The target is the Gamma-butyrobetaine hydroxylase-like N-terminal domain-containing protein from Gammaproteobacteria.

Target sequence: MDAPSALRNSRSETVLRLEWADGERQALSHARLRGACPCAQCKAARLRGVIATVDPDVRLERIALQGYGVQLVFSDGHERGIYPWDYLRELGGTP

Starting nanobody, numbered sequentially along the chain: DVQLQASGGGSVQAGGSLRLSCVASQNVLDTYAVGWYRQVPGSQRERVALIYKNLIIDAGSVEGRFTISRDNAKNSIYLQMNNLKPEDSAVYYCRAERYRAYWGQGTQVTVSS

Folding the sequences together gives this model.
Amino acid sequence: MDAPSALRNSRSETVLRLEWADGERQALSHARLRGACPCAQCKAARLRGVIATVDPDVRLERIALQGYGVQLVFSDGHERGIYPWDYLRELGGTP
Amino acid sequence: DVQLQASGGGSVQAGGSLRLSCVASQNVLDTYAVGWYRQVPGSQRERVALIYKNLIIDAGSVEGRFTISRDNAKNSIYLQMNNLKPEDSAVYYCRAERYRAYWGQGTQVTVSS
Repeated sequence: MDAPSALRNSRSETVLRLEWADGERQALSHARLRGACPCAQCKAARLRGVIATVDPDVRLERIALQGYGVQLVFSDGHERGIYPWDYLRELGGTP
Repeated sequence: DVQLQASGGGSVQAGGSLRLSCVASQNVLDTYAVGWYRQVPGSQRERVALIYKNLIIDAGSVEGRFTISRDNAKNSIYLQMNNLKPEDSAVYYCRAERYRAYWGQGTQVTVSS
């Protein structure tokens, strides 16, 4: 899956905006991204049936490029998630 | 080794604009992650914008006021800074990274209210 053409973080709107090479645009809320974290810890919690309580005020603070995706660092200190490009695009296609 | 030379800093009143330039010594910008960072004394350097191949990543702290661009023919990257605020005052550095990072010398931006 190819990288998008832009990742634009908005602190005031609490969204990450993605622009893809084919012109598709998506906006993913910071809370949606945090609740969908694909790290092993978050996956294990979801498999145990733990209802994840995501702070609606959580913010995306840093984005680190990882080649096949990005590591997202959140205001609650969570930084374990690496989001592949295809995963990000899938998230933006589902409300 | 890649050498980077930043320029274009200066003093401007709030609401003004500046354009920073960074020239690389080698024609390698299309394979490097290149970006602009800023530092206020006593703080860590903060990434303001990054461009890698065709991907642009903007920092939330600048909220669309800054635009990074690249001209591979001139081995240059730029930072167009609009609607400048006093909190944008800092030393700005360009950086190029592939296997290791190379830093330009800083250029001072001072925004007065």

Every structure and outcome here comes from a prediction model, and no binding has been measured.

The starting nanobody is the first template, and the model cannot place it reliably enough to assign contacts. What verdict would you give mutating its tyrosine 52 to tryptophan and leucine 55 to isoleucine, both in CDR2?

Prediction: Unfavourable; modelled binding goes down. The variant has no reliable placement either, so contacts cannot explain the drop, and neither mutation can be singled out.

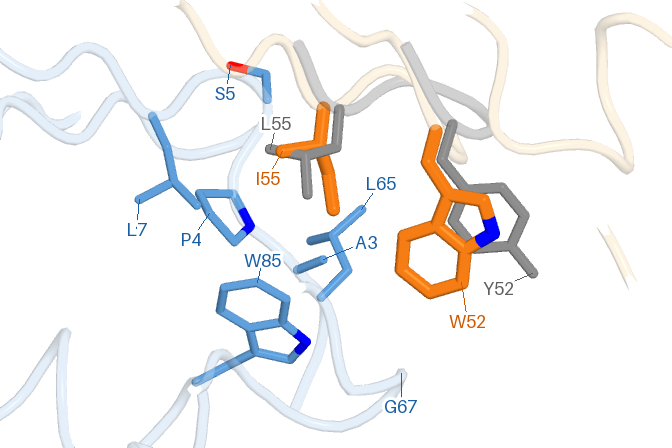
Tyrosine 52 to tryptophan and leucine 55 to isoleucine, with old side chains gray, new ones orange, and target residues including Pro4, Leu65 and Trp85 blue. Each close-up shows one of several predicted models, with close polar atoms joined by dashes; a bond that most other predictions lack is treated as absent in the text.

The template's Glu97, in CDR3, also has no assignable contacts. Is it true that mutating glutamate 97 to aspartate would leave predicted binding unaffected?

Prediction: Yes, essentially unaffected. The side chain shortens but keeps its charge, the complex remains uncertain, and the template stays.

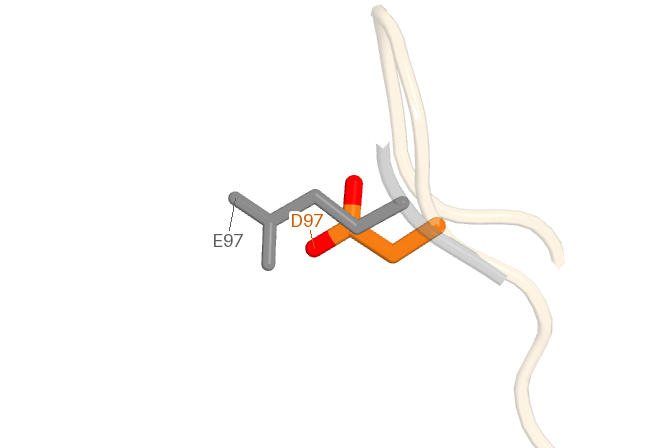
Glutamate 97 to aspartate, with no target residue near enough to draw.

Back in CDR2, still without contacts to go on, is predicted binding preserved, improved, or reduced after mutating leucine 55 to phenylalanine and isoleucine 56 to leucine?

Prediction: Reduced. Both positions stay hydrophobic while changing shape, but no dependable complex emerges to show why this hurts.

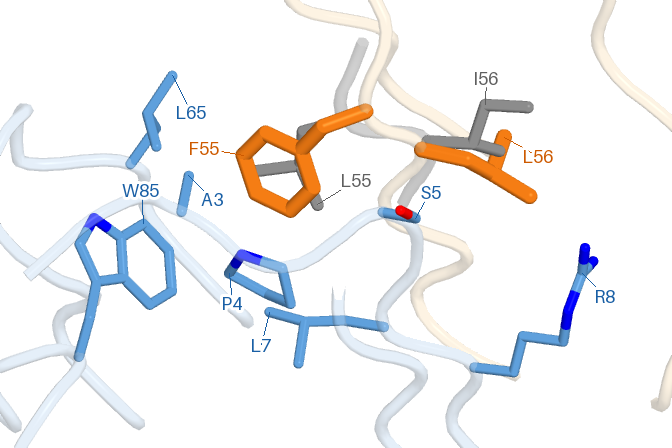
Leucine 55 to phenylalanine and isoleucine 56 to leucine, with the target's Pro4, Ser5, Leu7 and Trp85.

Please excuse the basic question, but what does mutating isoleucine 56 to valine, in the same unplaced template, do to predicted affinity?

Prediction: Raises it, and this variant becomes the template. The nanobody now settles on the target, with Val56 forming backbone hydrogen bonds to the backbone of the target's Ser5 and Leu7, much as neighbouring beta strands do. Valine suits a strand, but so does isoleucine, so these bonds do not explain why the smaller residue helps.

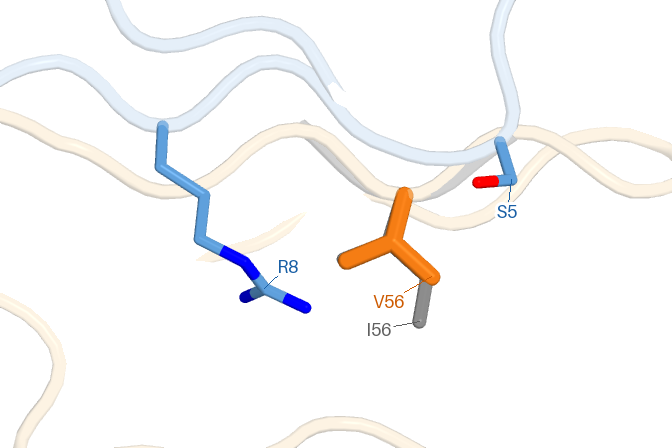
Isoleucine 56 to valine, with the target's Ser5 and Arg8.

The nanobody's Tyr52 now rests against the target's Leu65. What verdict would you give tyrosine 52 to tryptophan on its own?

Prediction: Favourable; computed binding goes up, and Trp52 joins the template. It touches both Leu65 and Gly67 of the target, while the nanobody's Ile57 loses contact with Leu65. The larger ring probably covers more of this nonpolar patch. The same mutation was part of a losing pair earlier, so a pair's result need not hold for each member in another setting.

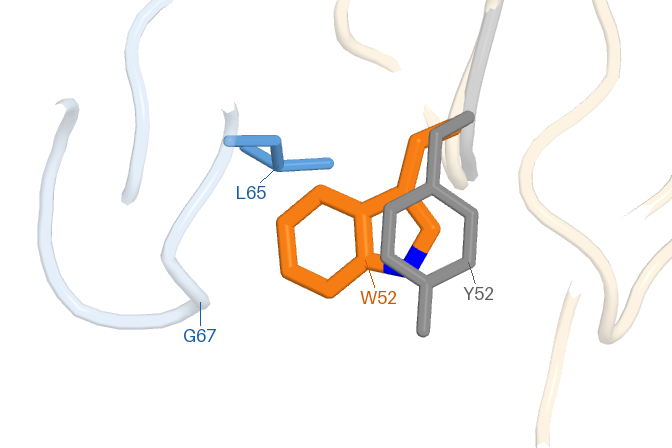
Tyrosine 52 to tryptophan, with the target's Leu65 and Gly67.

The nanobody's Asp58 pairs its backbone with the target's Leu7 and Asn9, and lies against Arg8, forming a salt bridge. Is it true that aspartate 58 to asparagine would leave predicted binding unaffected?

Prediction: No, modelled binding drops sharply, and the nanobody can no longer be placed with confidence. Asparagine is similar in size but neutral, which suggests that this template relies on the negative charge beside the target's Arg8.

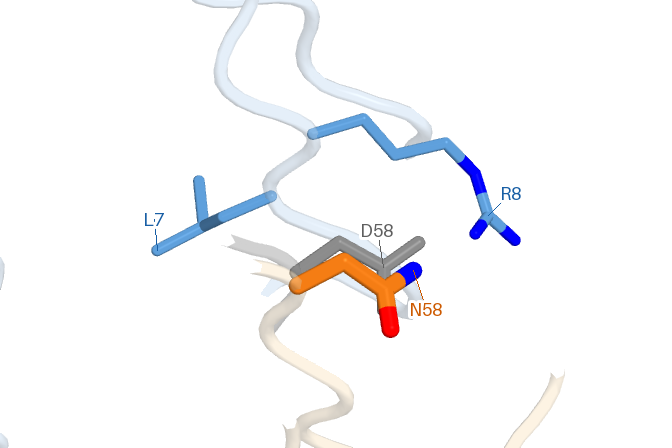
Aspartate 58 to asparagine, laid onto the template's pose, with the target's Leu7 and Arg8.

The nanobody's Leu55 nestles against the target's Pro4, Ala6 and Trp85. Is predicted binding preserved, improved, or reduced following leucine 55 to tyrosine?

Prediction: Greatly reduced, with no trustworthy complex remaining. This nonpolar site seems to suit leucine's shape, and a long aromatic side chain with a polar tip may not fit.

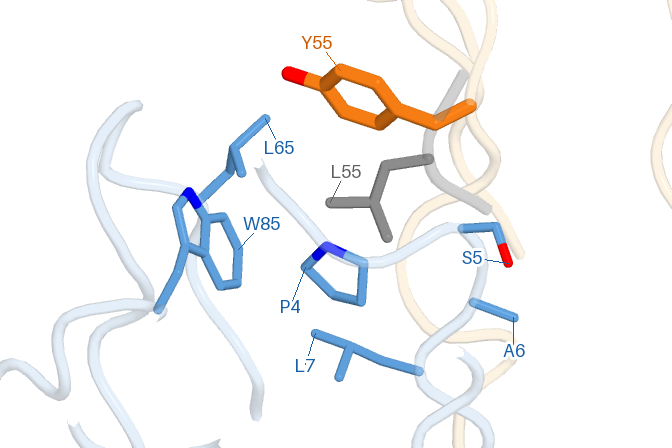
Leucine 55 to tyrosine, laid onto the template's pose, with the target's Pro4, Ala6 and Trp85.

In the nanobody's CDR2, Leu50 grazes the target's Leu65, while Trp52 covers Leu65 and Gly67. What does mutating leucine 50 to alanine and tryptophan 52 to valine do to predicted affinity?

Prediction: Reduces it severely, and the placement becomes uncertain. Both mutations remove hydrophobic bulk, probably leaving the target's Leu65 poorly covered, though their effects cannot be separated.

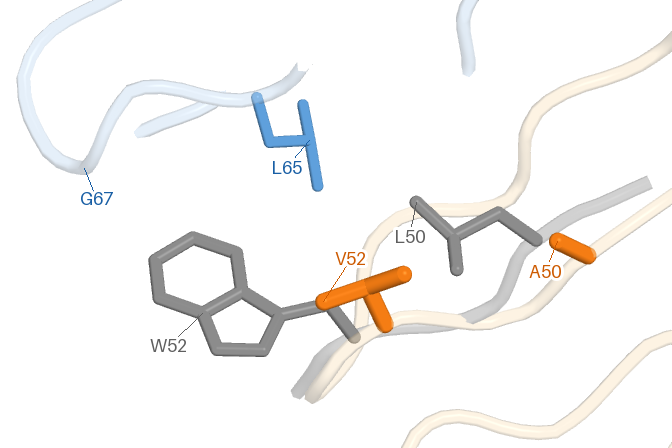
Leucine 50 to alanine and tryptophan 52 to valine, with the target's Leu65 and Gly67.

The nanobody's Asn54 only brushes the target's Pro4 and Ser5, as its Leu50 does Leu65. What verdict would you give leucine 50 to phenylalanine together with asparagine 54 to threonine?

Prediction: Strongly unfavourable; expected binding goes far down, and the model finds no convincing arrangement. The ring may crowd the interface, or threonine may distort the CDR2 turn. Light contact evidently does not guarantee freedom to mutate.

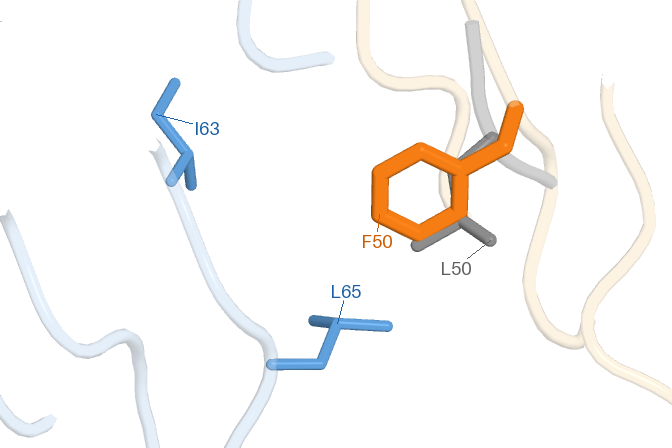
Leucine 50 to phenylalanine, with the target's Ile63 and Leu65.

The nanobody's Ala59, in CDR2, just reaches the target's Asn9, and its Tyr99, in CDR3, has no consistent contact. Is it true that alanine 59 to aspartate with tyrosine 99 to serine would leave predicted binding unaffected?

Prediction: No, modelled binding rises greatly, and both mutations enter the template. Asp59 makes a backbone hydrogen bond to the target's Asn9, while Ser99 still has no regular partner. The nanobody's Asp58 loses its salt bridge to the target's Arg8, so that bridge is dispensable here, and its Glu63 loses a hydrogen bond to the target's Ser10. The new bond may secure the end of the paired strand, but neither mutation can be credited alone.

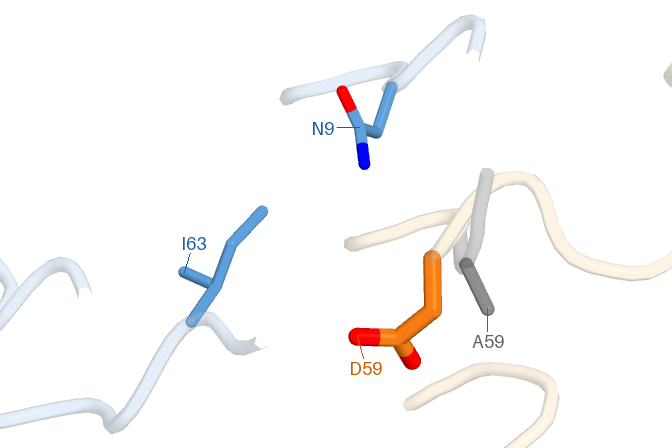
Alanine 59 to aspartate, with the target's Asn9 and Ile63.

In this template, Leu50 sits against the target's Leu65. Is predicted binding preserved, improved, or reduced following leucine 50 to aspartate?

Prediction: Much reduced. Asp50 makes no lasting contact, and the nanobody's Ile57 comes away from the target's Leu7, although Asp59 gains a backbone hydrogen bond to the target's Arg11. A carboxylate is costly to remove from water, so it is probably a poor neighbour for Leu65.

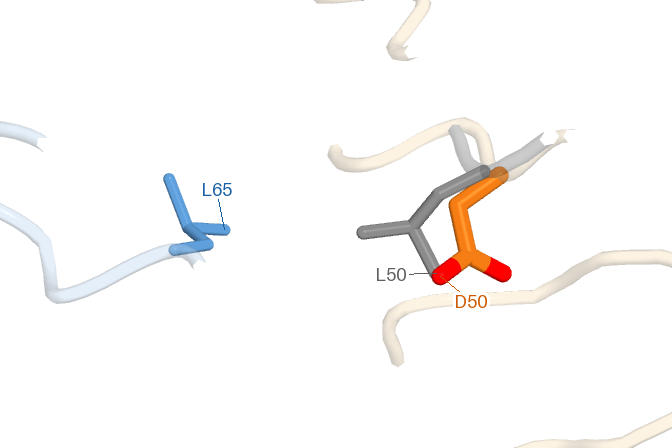
Leucine 50 to aspartate, with the target's Leu65.

The template's Leu55 contacts the target's Pro4, Ala6 and Trp85, while its Asp58 pairs with Leu7 and Asn9 and leans on Arg8. What does mutating leucine 55 to phenylalanine and aspartate 58 to threonine do to predicted affinity?

Prediction: Reduces it steeply, leaving no reliable complex. Either mutation could be responsible, since a ring at position 55 and a neutral residue at 58 have each fared badly alone.

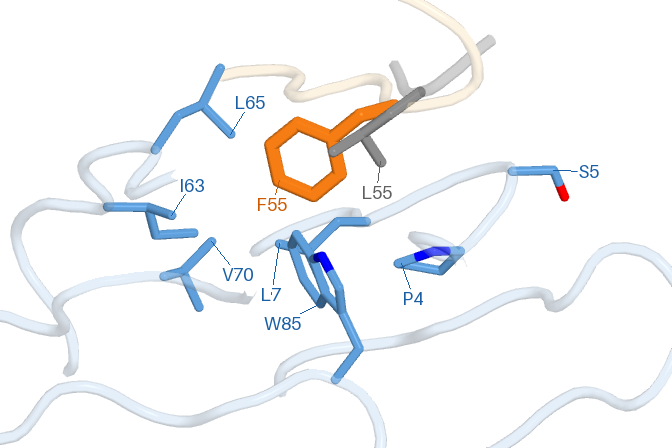
Leucine 55 to phenylalanine, with target residues including Pro4, Leu7, Leu65 and Trp85.

The template's Asn54 still only skims the target's Pro4 and Ser5. What verdict would you give asparagine 54 to leucine?

Prediction: Neutral; computed binding is flat, and the template keeps Asn54. Leucine makes only a glancing contact with the target's Ser5, so its hydrophobic surface probably has little to bury against.

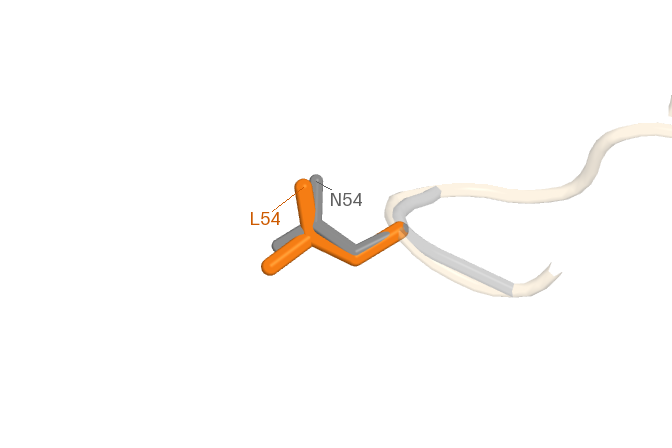
Asparagine 54 to leucine, with no target residue near enough to draw.

The backbone of the template's Val56 pairs with the target's Ser5 and Leu7. Is it true that reverting valine 56 to isoleucine would leave predicted binding unaffected?

Prediction: Yes, essentially unaffected, and Val56 stays. Isoleucine keeps the same bonds, and the nanobody's Asp59 adds a backbone hydrogen bond to the target's Arg11. Valine's earlier advantage seems to depend on the rest of the sequence.

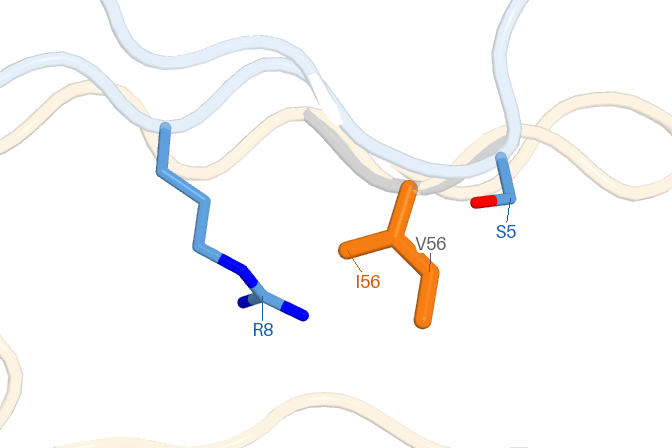
Valine 56 to isoleucine, with the target's Ser5 and Arg8.

Take the same nanobody positions together, Asn54 near the target's Pro4 and Ser5, and Val56 paired with Ser5 and Leu7. Is predicted binding preserved, improved, or reduced following asparagine 54 to tyrosine and valine 56 to methionine?

Prediction: Reduced. Tyr54 grazes the target's Ser5, Met56 keeps the pairing, and Asp59 gains a backbone hydrogen bond to the target's Arg11, so the contacts do not account for the loss. Methionine may support a strand less well than beta-branched valine or isoleucine, but the tyrosine could also be at fault.

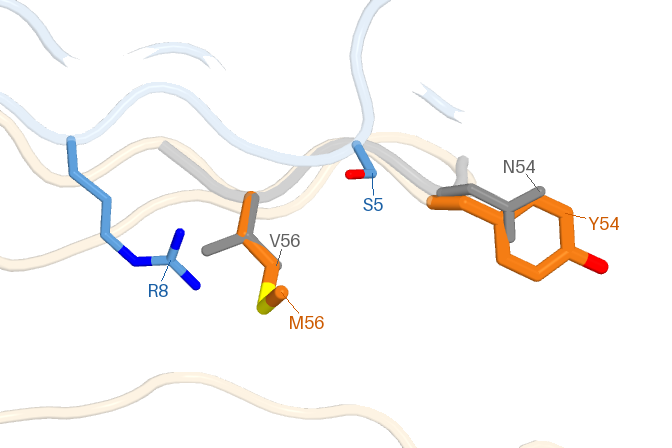
Asparagine 54 to tyrosine and valine 56 to methionine, with the target's Ser5 and Arg8.

The template's Ile57 lies against the target's Leu7 and Ile63, and its Leu55 against Pro4, Ala6 and Trp85. What does mutating leucine 55 to asparagine and isoleucine 57 to valine do to predicted affinity?

Prediction: Reduces it heavily, and the nanobody loses its defined position. One mutation makes a hydrophobic contact polar and the other shortens one, so either or both may weaken the packing beside the paired strand.

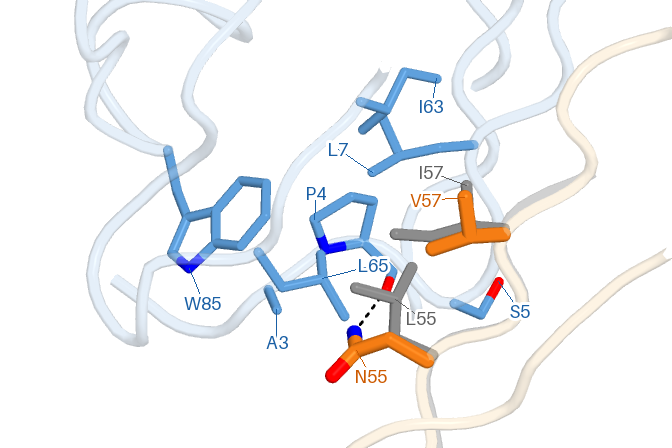
Leucine 55 to asparagine and isoleucine 57 to valine, with the target's Pro4, Leu7, Ile63 and Trp85.

Return to the nanobody's Asn54 and its faint contact with the target's Pro4 and Ser5. What verdict would you give asparagine 54 to glutamine?

Prediction: Neutral; expected binding is flat, and the template is unchanged. The longer amide brushes the same residues, consistent with a side chain that contributes little to the interface.

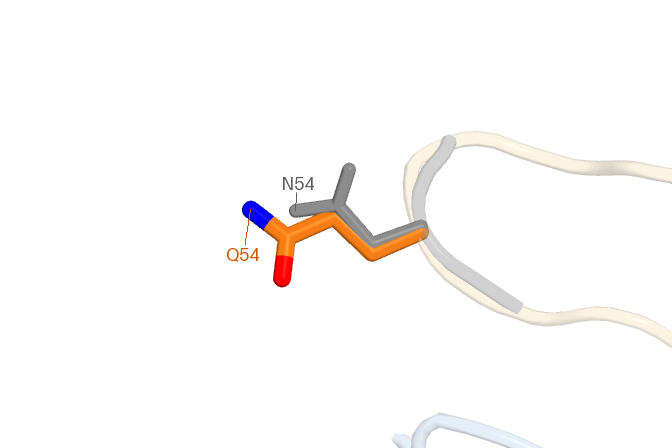
Asparagine 54 to glutamine, with no target residue near enough to draw.

The template's Leu55 occupies the site formed by the target's Pro4, Ala6 and Trp85. Is it true that leucine 55 to proline would leave predicted binding unaffected?

Prediction: No, modelled binding drops a long way. Proline keeps those partners and adds the target's Leu7 and Leu65, but the nanobody's Trp52 loses contact with the target's Gly67. Proline's ring restricts the backbone and may strain CDR2 just where strand pairing begins. Touching more residues need not mean fitting better.

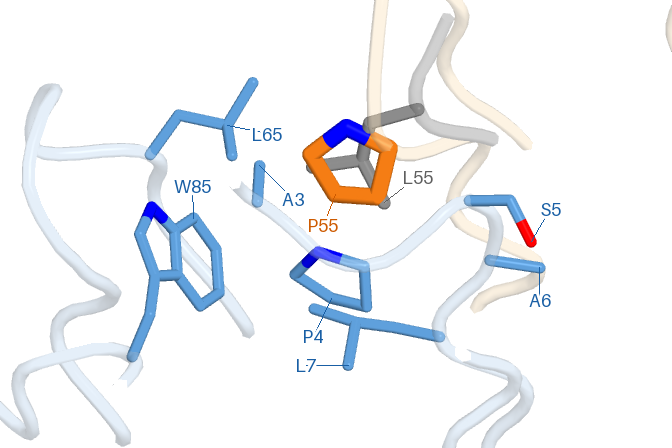
Leucine 55 to proline, with the target's Pro4, Ala6, Leu7, Leu65 and Trp85.

The best design overall carries tyrosine 52 to tryptophan, isoleucine 56 to valine, alanine 59 to aspartate and tyrosine 99 to serine. It is predicted to bind far better than the start, with a confidently modelled interface.

Final sequence: DVQLQASGGGSVQAGGSLRLSCVASQNVLDTYAVGWYRQVPGSQRERVALIWKNLVIDDGSVEGRFTISRDNAKNSIYLQMNNLKPEDSAVYYCRAERSRAYWGQGTQVTVSS

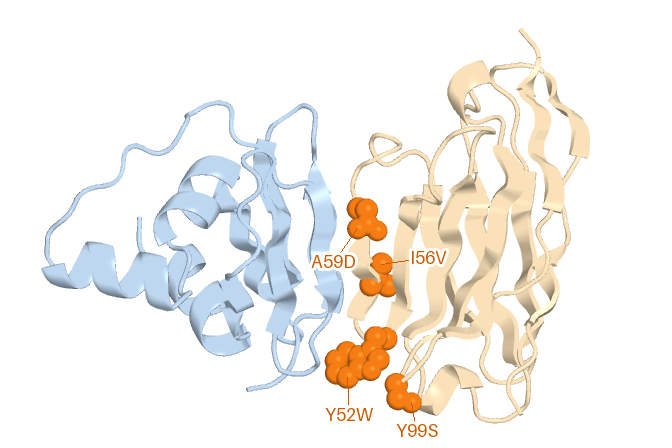
The whole final complex, with the target pale blue, the nanobody pale orange and the mutated side chains as orange spheres.

The predictions favour a binder that lays CDR2 along the target's strand from Ser5 to Asn9, held by backbone hydrogen bonds from positions 56, 58 and 59. They favour valine at 56, with isoleucine comparable in the final setting, and aspartate at 58. Aspartate at 59 is supported only together with serine at 99. In the framework, Glu46 forms a salt bridge with the target's Arg11 and Arg47 hydrogen bonds to the backbone of the target's Ile63, though no variant tests either.

Beside the strand, the predictions favour well-fitted hydrophobic side chains: leucine at 55 against the target's Pro4, Ala6 and Trp85, isoleucine at 57 against its Leu7 and Ile63, and leucine at 50 with tryptophan at 52 over its Leu65. Position 54 accepts leucine or glutamine without benefit. They argue against tyrosine or proline at 55, aspartate at 50 and asparagine at 58, and, from paired mutations only, against other replacements at 55 or smaller side chains at 50, 52 and 57.